Side-chain substitutions in a nanobody against a cupin

The target was a cupin from Actinomycetota: MTAPDNPEIGPIGDRVLYEDEHVRIWEMILEPGQRSPLHHHENDYVVVVVEGDHVTVEPDEASEERSGDGYGSVVVEPGQSVFLHKGATEVAINSGVRRYRDIQVELLG

The starting nanobody, numbered sequentially along its chain, was: QVQLQESGGGLVQAGGSLRLSCAVSGILSRRYVMYWYRQAPGKQRELVAIIVSDGDLVYADSAKGRFTISRDNTKNTVYLQMDNLKPEDTAVYYCNAIRLTSEYWGQGTQVTVSS

A model of the two together, with the target as the first chain:
């Protein structure tokens, strides 16, 4: 588990919960108004929302890489799950009033 | 230089109304997630309302039905309309702007609601 070579890029989550040759599983927790580091998704991944109400994902404007059309502000609910393609460089912002927690499952191969 | 300047606070009787303004310079508020927070003496700062860059609005339970957040893009100003004020709404109110790695705070405006 290594930060990218660019010191401005941080990890996709707060900590790794599990890792093997197939998957890497992360937890991310954001209190209202908190944001993730600027991060880049190297791998396709699944996000499972554990708690939260509203999240905003903002792509870095200088990035040439964007995941499809699926970024922006979203209402979220516990249990909500989504597959996302690799390639985005972004910041996640808890734009809601409840704690946001998700589990992110990176697909390594 | 980025500045967020709150105004519109003051002393008001319970049941009254105030409109807070957050005048923004140095950035375009429409590109930011804009928050109103408040902090009463001896209490933790709490979120009141949010206007997201795409226009979504989110309210804390304490604000729902009484407070309305809005934005005037031509004046680069975010508002918090507060109606039916209660003594429990007494606090310093802060605006906050977040985009990507940037975050800015205003200095706050005092709201005091007398019974």
């Amino acid at each position: 588990m290594t930060a990218p070579d660019n010191p401005e890029i941080g990890p996709i989550g707060d900590r790794v919960l599990y890792e093997d040759e197939h998957v890497r599983i992360w937890e991310m927790i954001l209190e209202p108004g908190q944001r993730s580091p600027l991060h880049h998704h190297e791998n396709d991944y699944v996000v499972v929302v554990v708690e939260g109400d509203h999240v905003t994902v903002e792509p870095d404007e200088a990035s040439e890489e964007r995941s499809g059309d699926g970024y922006g502000s979203v209402v979220v609910e516990p249990g909500q799950s989504v597959f996302l393609h690799k390639g985005a460089t972004e910041v996640a912002i808890n734009s809601g009033v409840r704690r946001y927690r998700d589990i992110q499952v990176e697909l390594l191969g | 230089q980025v500045q967020l300047q709150e105004s519109g606070g003051g002393l008001v009787q319970a049941g009254g109304s105030l409109r807070l303004s957050c005048a923004v310079s140095g950035i375009l508020s429409r590109r930011y997630v804009m928050y109103w927070y408040r902090q009463a003496p001896g209490k933790q700062r709490e979120l009141v309302a949010i206007i997201v860059s795409d226009g979504d609005l989110v309210y804390a339970d304490s604000a729902k039905g009484r407070f309305t957040i809005s934005r005037d893009n031509t004046k680069n100003t975010v508002y918090l309309q507060m109606d039916n004020l209660k003594p429990e709404d007494t606090a310093v109110y802060y605006c906050n702007a977040i985009r990507l790695t940037s975050e800015y705070w205003g200095q706050g405006t005092q709201v005091t609601v007398s019974s």

All structures and effects were computed rather than measured, by comparing how predicted interfaces scored.

The first candidate combined D54S in CDR2 with I98Y in CDR3, and predicted affinity fell sharply. In the starting design, the initial baseline, D54 hydrogen-bonded to target S73, and I98 lay against target G33, R35 and I93. The candidate had no reliable binding pose. A shortened polar side chain or a bulky ring could have been responsible.

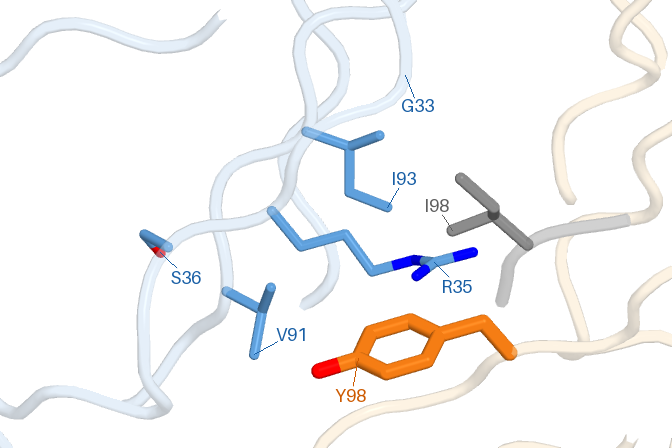
I98Y near target G33, R35 and I93, with the old side chain gray, the new one orange and target residues blue. Here and below, any dashes link polar atoms that lie close in one sampled model; the text follows the consensus of the predictions, so the two can differ.

Y59F, R99K and S102A together were predicted to be strongly deleterious. Binder Y59 had only grazed target V97, and R99 the target's R35, E58 and E61, while S102 hydrogen-bonded through its backbone to target R35. These light or backbone contacts did not explain why the model could no longer place the nanobody.

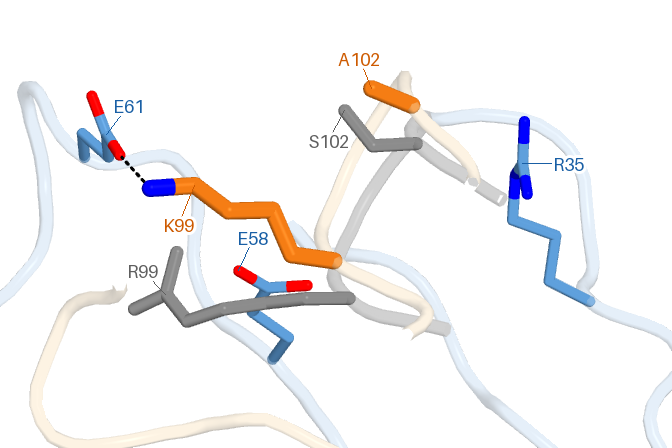
R99K and S102A beside target R35, E58 and E61.

With D56T alone, computed binding went far down. The CDR2 aspartate had hydrogen-bonded to H54 on a target strand, and no dependable pose remained without it. Threonine, uncharged and branched, was probably a poor replacement for a carboxylate facing the histidine ring.

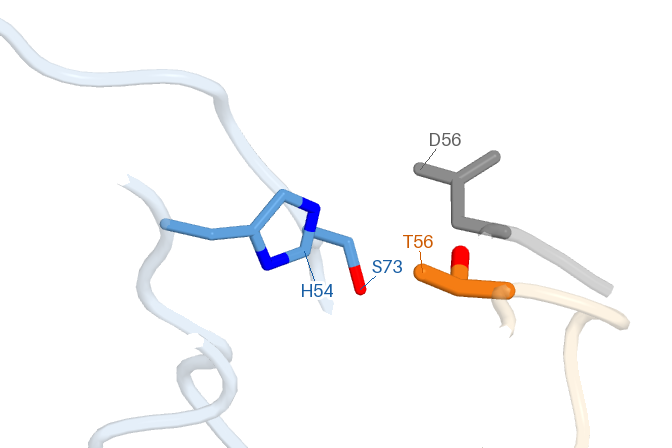
D56T near target H54 and S73.

Pairing L100M with E103Q in CDR3 gave a candidate far inferior by the score, with an uncertain pose. L100 had rested against target E58, D60 and V91, with backbone hydrogen bonds to R35 and E58, and binder E103 had formed a salt bridge with target R35. Glutamine removed that charge and methionine added flexibility, but their effects could not be separated.

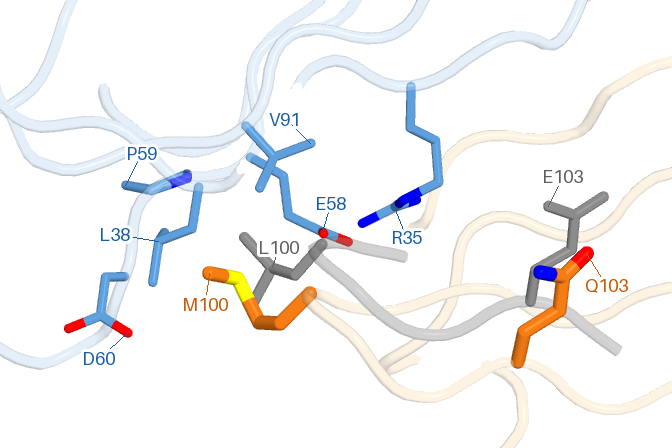
L100M and E103Q among target R35, E58, D60 and V91.

The next candidate carried Y35E, V58R and E103R, and its predicted affinity dropped steeply. Binder Y35, in CDR1, had touched target G33 and hydrogen-bonded to the backbone of N94, while V58, in CDR2, lay on target H54 and G96. No credible pose emerged. Charges at these packing positions, or an arginine facing target R35, could each have been unfavorable.

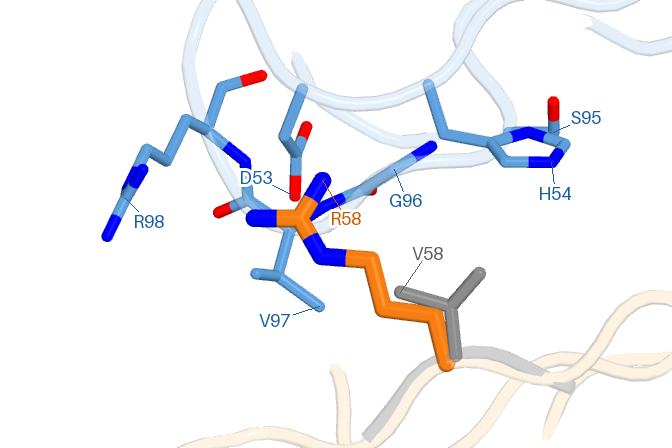
V58R near target H54, G96 and V97, with the variant laid onto the earlier design's pose.

D56E, V58I and S102T also sent computed binding far down. Each altered a binder residue touching the target, at H54, G96 or R35, and the pose became unreliable. Glutamate kept the charge at position 56 but may have carried it too far for the histidine, although the combination could not establish this.

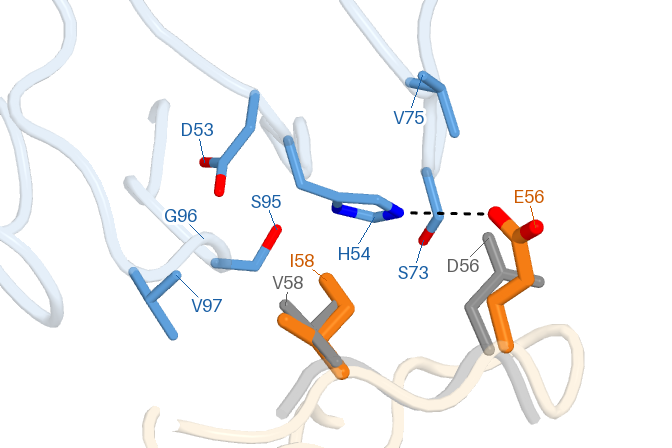
V58I and D56E around target H54, S73 and G96.

When S53K accompanied V58I, predicted affinity rose. Binder S53 had scarcely reached target E58, whereas K53 lay against target Y71 and made a backbone hydrogen bond to it. I58 retained the contacts with target H54 and G96 and extended to V97. Both longer side chains plausibly covered more surface, and V58I was evidently tolerable in this setting. The pair entered the baseline.

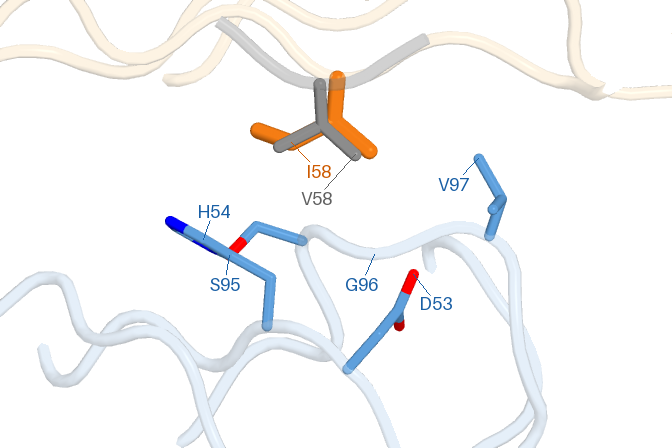
V58I against target H54, G96 and V97.

Adding I50R, Y59F and L100M was predicted to be highly deleterious, and the nanobody had no clear placement. I50 in CDR2 had fitted against the target loop at S95 and G96, a spot that might not accommodate a long, charged arginine. Y59F and L100M had each appeared in an earlier inferior candidate, so neither could be cleared.

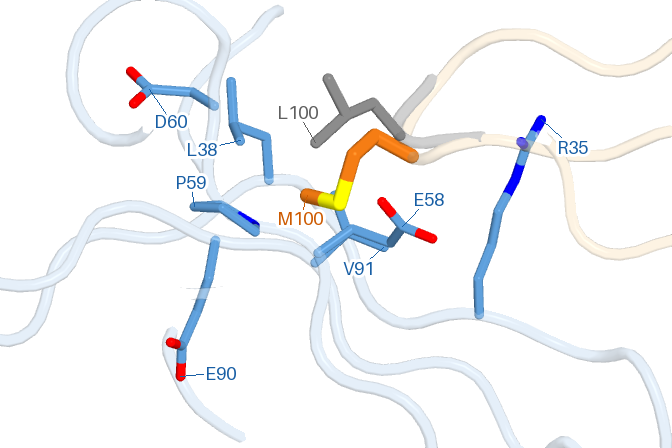
L100M near target E58, D60 and V91, with the variant laid onto the earlier design's pose.

K53L was far inferior to the baseline by the score. The lysine had contacted target Y71, and leucine yielded no trustworthy pose. With target E58 and E64 nearby, this acidic neighborhood probably suited a positive side chain, and tolerated the original small serine, better than a branched hydrocarbon.

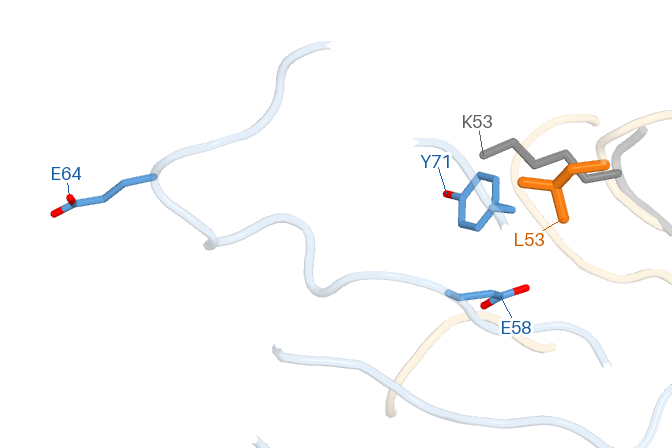
K53L near target E58, E64 and Y71.

The single substitution I98F caused a large fall in predicted affinity. In the baseline, I98 rested on target R35; with phenylalanine the pose was unresolved. Together with the earlier candidate containing I98Y, this suggested that the site had room for an aliphatic side chain but not an aromatic ring.

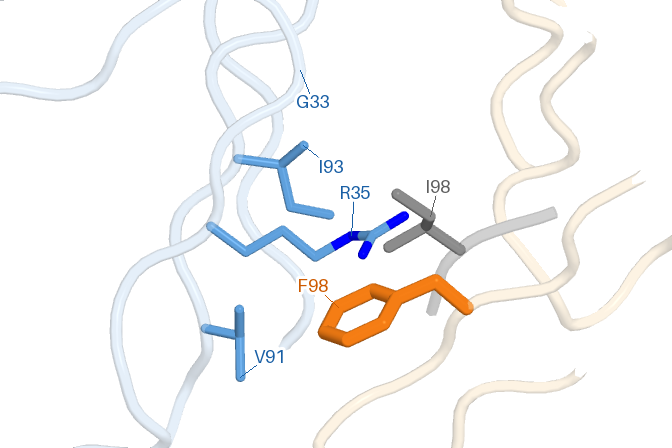
I98F beside target G33, R35, V91 and I93.

Computed binding went down heavily with R99V. Although only a marginal contact at the start, binder R99 now formed salt bridges with E58 on a target strand and E61 and E64 on a helix. Valine lacked the length and charge to serve this acidic cluster, which probably accounted for the loss of a reliable pose.

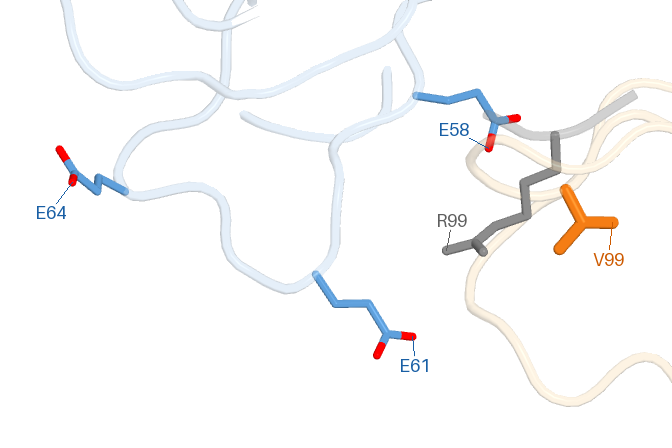
R99V facing target E58, E61 and E64.

V52T in CDR2 was predicted to be beneficial. Valine had lain against target H54, whereas threonine touched and hydrogen-bonded to target S73. Nearby, binder D54 gained packing and a backbone-directed hydrogen bond at S73, and D56 settled against H54. A hydroxyl on a side chain of similar size apparently suited this polar strand surface, and T52 joined the baseline.

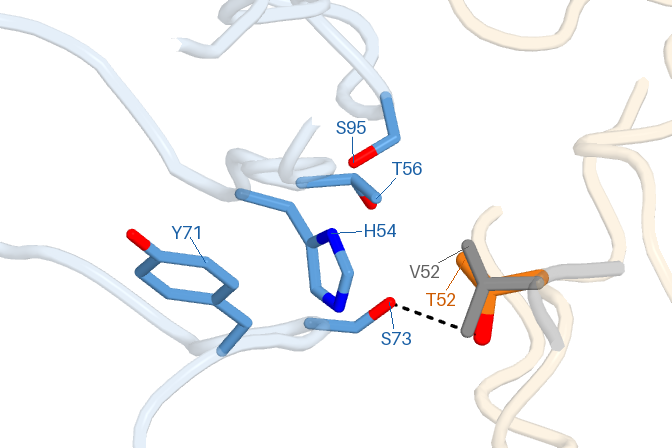
V52T between target H54 and S73.

With Y35F, predicted affinity rose again. Phenylalanine kept the contact with target G33 but gave up the hydrogen bond to the backbone of N94, and binder I98 lost contact with G33. The contacts therefore did not explain the gain, although one possibility was that the hydroxyl cost more to bury than its bond repaid. F35 was carried forward.

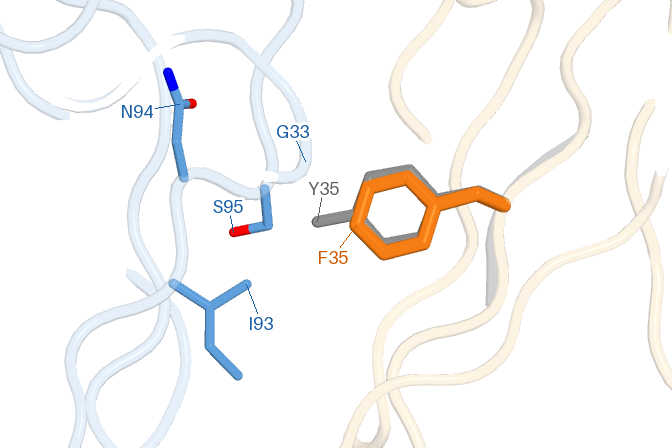
Y35F near target G33 and N94.

E103H proved far inferior by the score. Histidine still touched target R35 and hydrogen-bonded to it, but the salt bridge was gone. The arginine thus appeared to need a negatively charged partner, consistent with the earlier candidates containing E103Q or E103R.

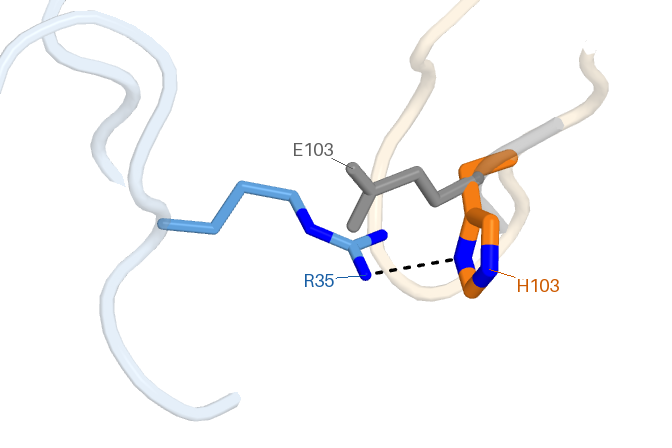
E103H beside target R35.

Another candidate combined R31L in CDR1 with T52V and D54L, and computed binding went up. R31 had only brushed target E58, and L31 made no persistent contact. The restored V52 lay against target H54 and S73, while L54 lost the aspartate's hydrogen bond and hardly reached S73. Elsewhere, binder Y32 gained packing on target T56, E58 and P59, V33 left T56, and L100 and S102 lost their backbone hydrogen bonds to target R35. The new tyrosine contacts may have outweighed these losses, but no single substitution could be credited. All three entered the baseline.

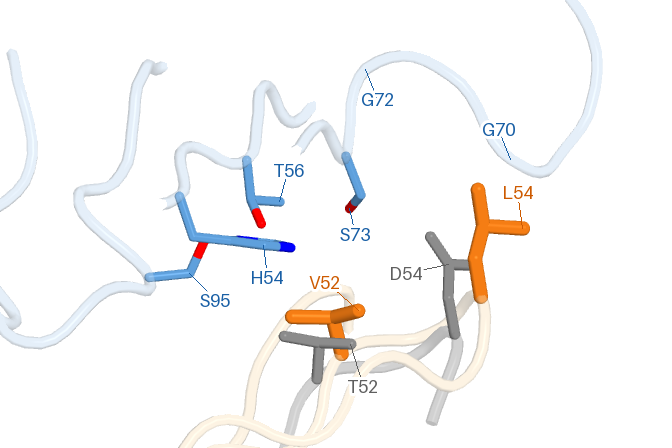
T52V and D54L near target H54, T56 and S73.

Predicted affinity fell substantially with L100V. Leucine had lain on target E58 and D60, with a backbone hydrogen bond to E58; valine instead touched E61 and V91 and bonded through its backbone to R35. Binder R99 switched its salt bridge from target E58 to E64, and Y32 lost T56 and E64 as V33 regained T56. The shorter side chain seemed to shift CDR3 and disturb the neighboring CDR1 contacts.

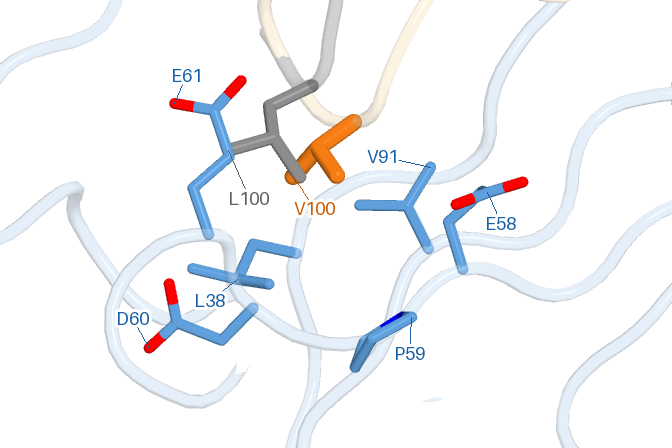
L100V among target E58, D60, E61 and V91.

D56F, R99K and S102G together were predicted to be severely deleterious, leaving no convincing pose. Binder D56 had packed and hydrogen-bonded against target H54, R99 had paired with target E58, and S102 had been only lightly in touch with R35. Losing the aspartate was a plausible cause, given D56T, but the other substitutions may have contributed.

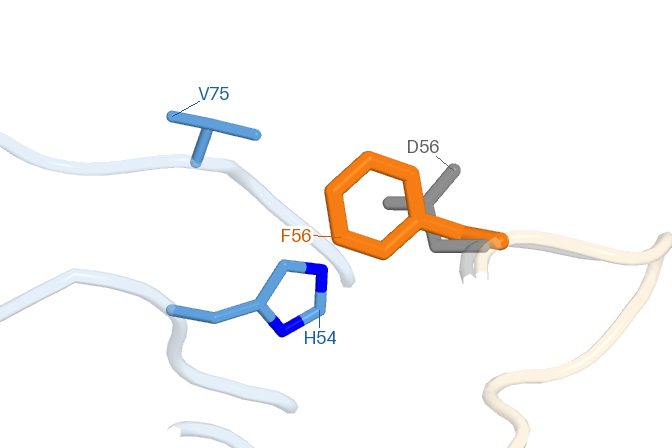
D56F near target H54 and V75, with the variant laid onto the earlier design's pose.

The best design overall differed from the start by R31L, Y35F, S53K, D54L and V58I. It was far superior by the score, and its interface was predicted with confidence.

Its sequence was: QVQLQESGGGLVQAGGSLRLSCAVSGILSRLYVMFWYRQAPGKQRELVAIIVKLGDLIYADSAKGRFTISRDNTKNTVYLQMDNLKPEDTAVYYCNAIRLTSEYWGQGTQVTVSS

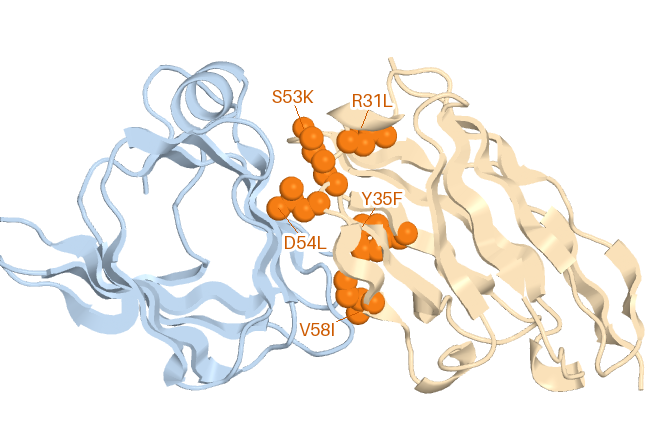
The whole final complex, with the target pale blue, the binder pale orange and side chains that differ from the start shown as orange spheres.

The predictions favored a binder that complemented the target's charges. Binder E103 paired with target R35, while R99 and K53 formed salt bridges with target E58 and E64, respectively, in the final model. Aspartate was preferred at binder position 56, opposite target H54.

Around these polar anchors, the predictions favored moderately sized aliphatic side chains: binder I98 against target R35 and I93, L100 against E58 and D60, and L47, I50 and I58 along the target's S95 to V97 loop. Binder Y32 covered target T56, E58, P59 and E64, and phenylalanine was preferred to tyrosine at position 35, against target G33. Position 52 accepted valine or threonine depending on context, and position 54 did not require aspartate.

The changes most clearly disfavored by the predictions were an aromatic ring at binder position 98, shortening leucine to valine at 100, and removing the charge at 53, 56, 99 or 103.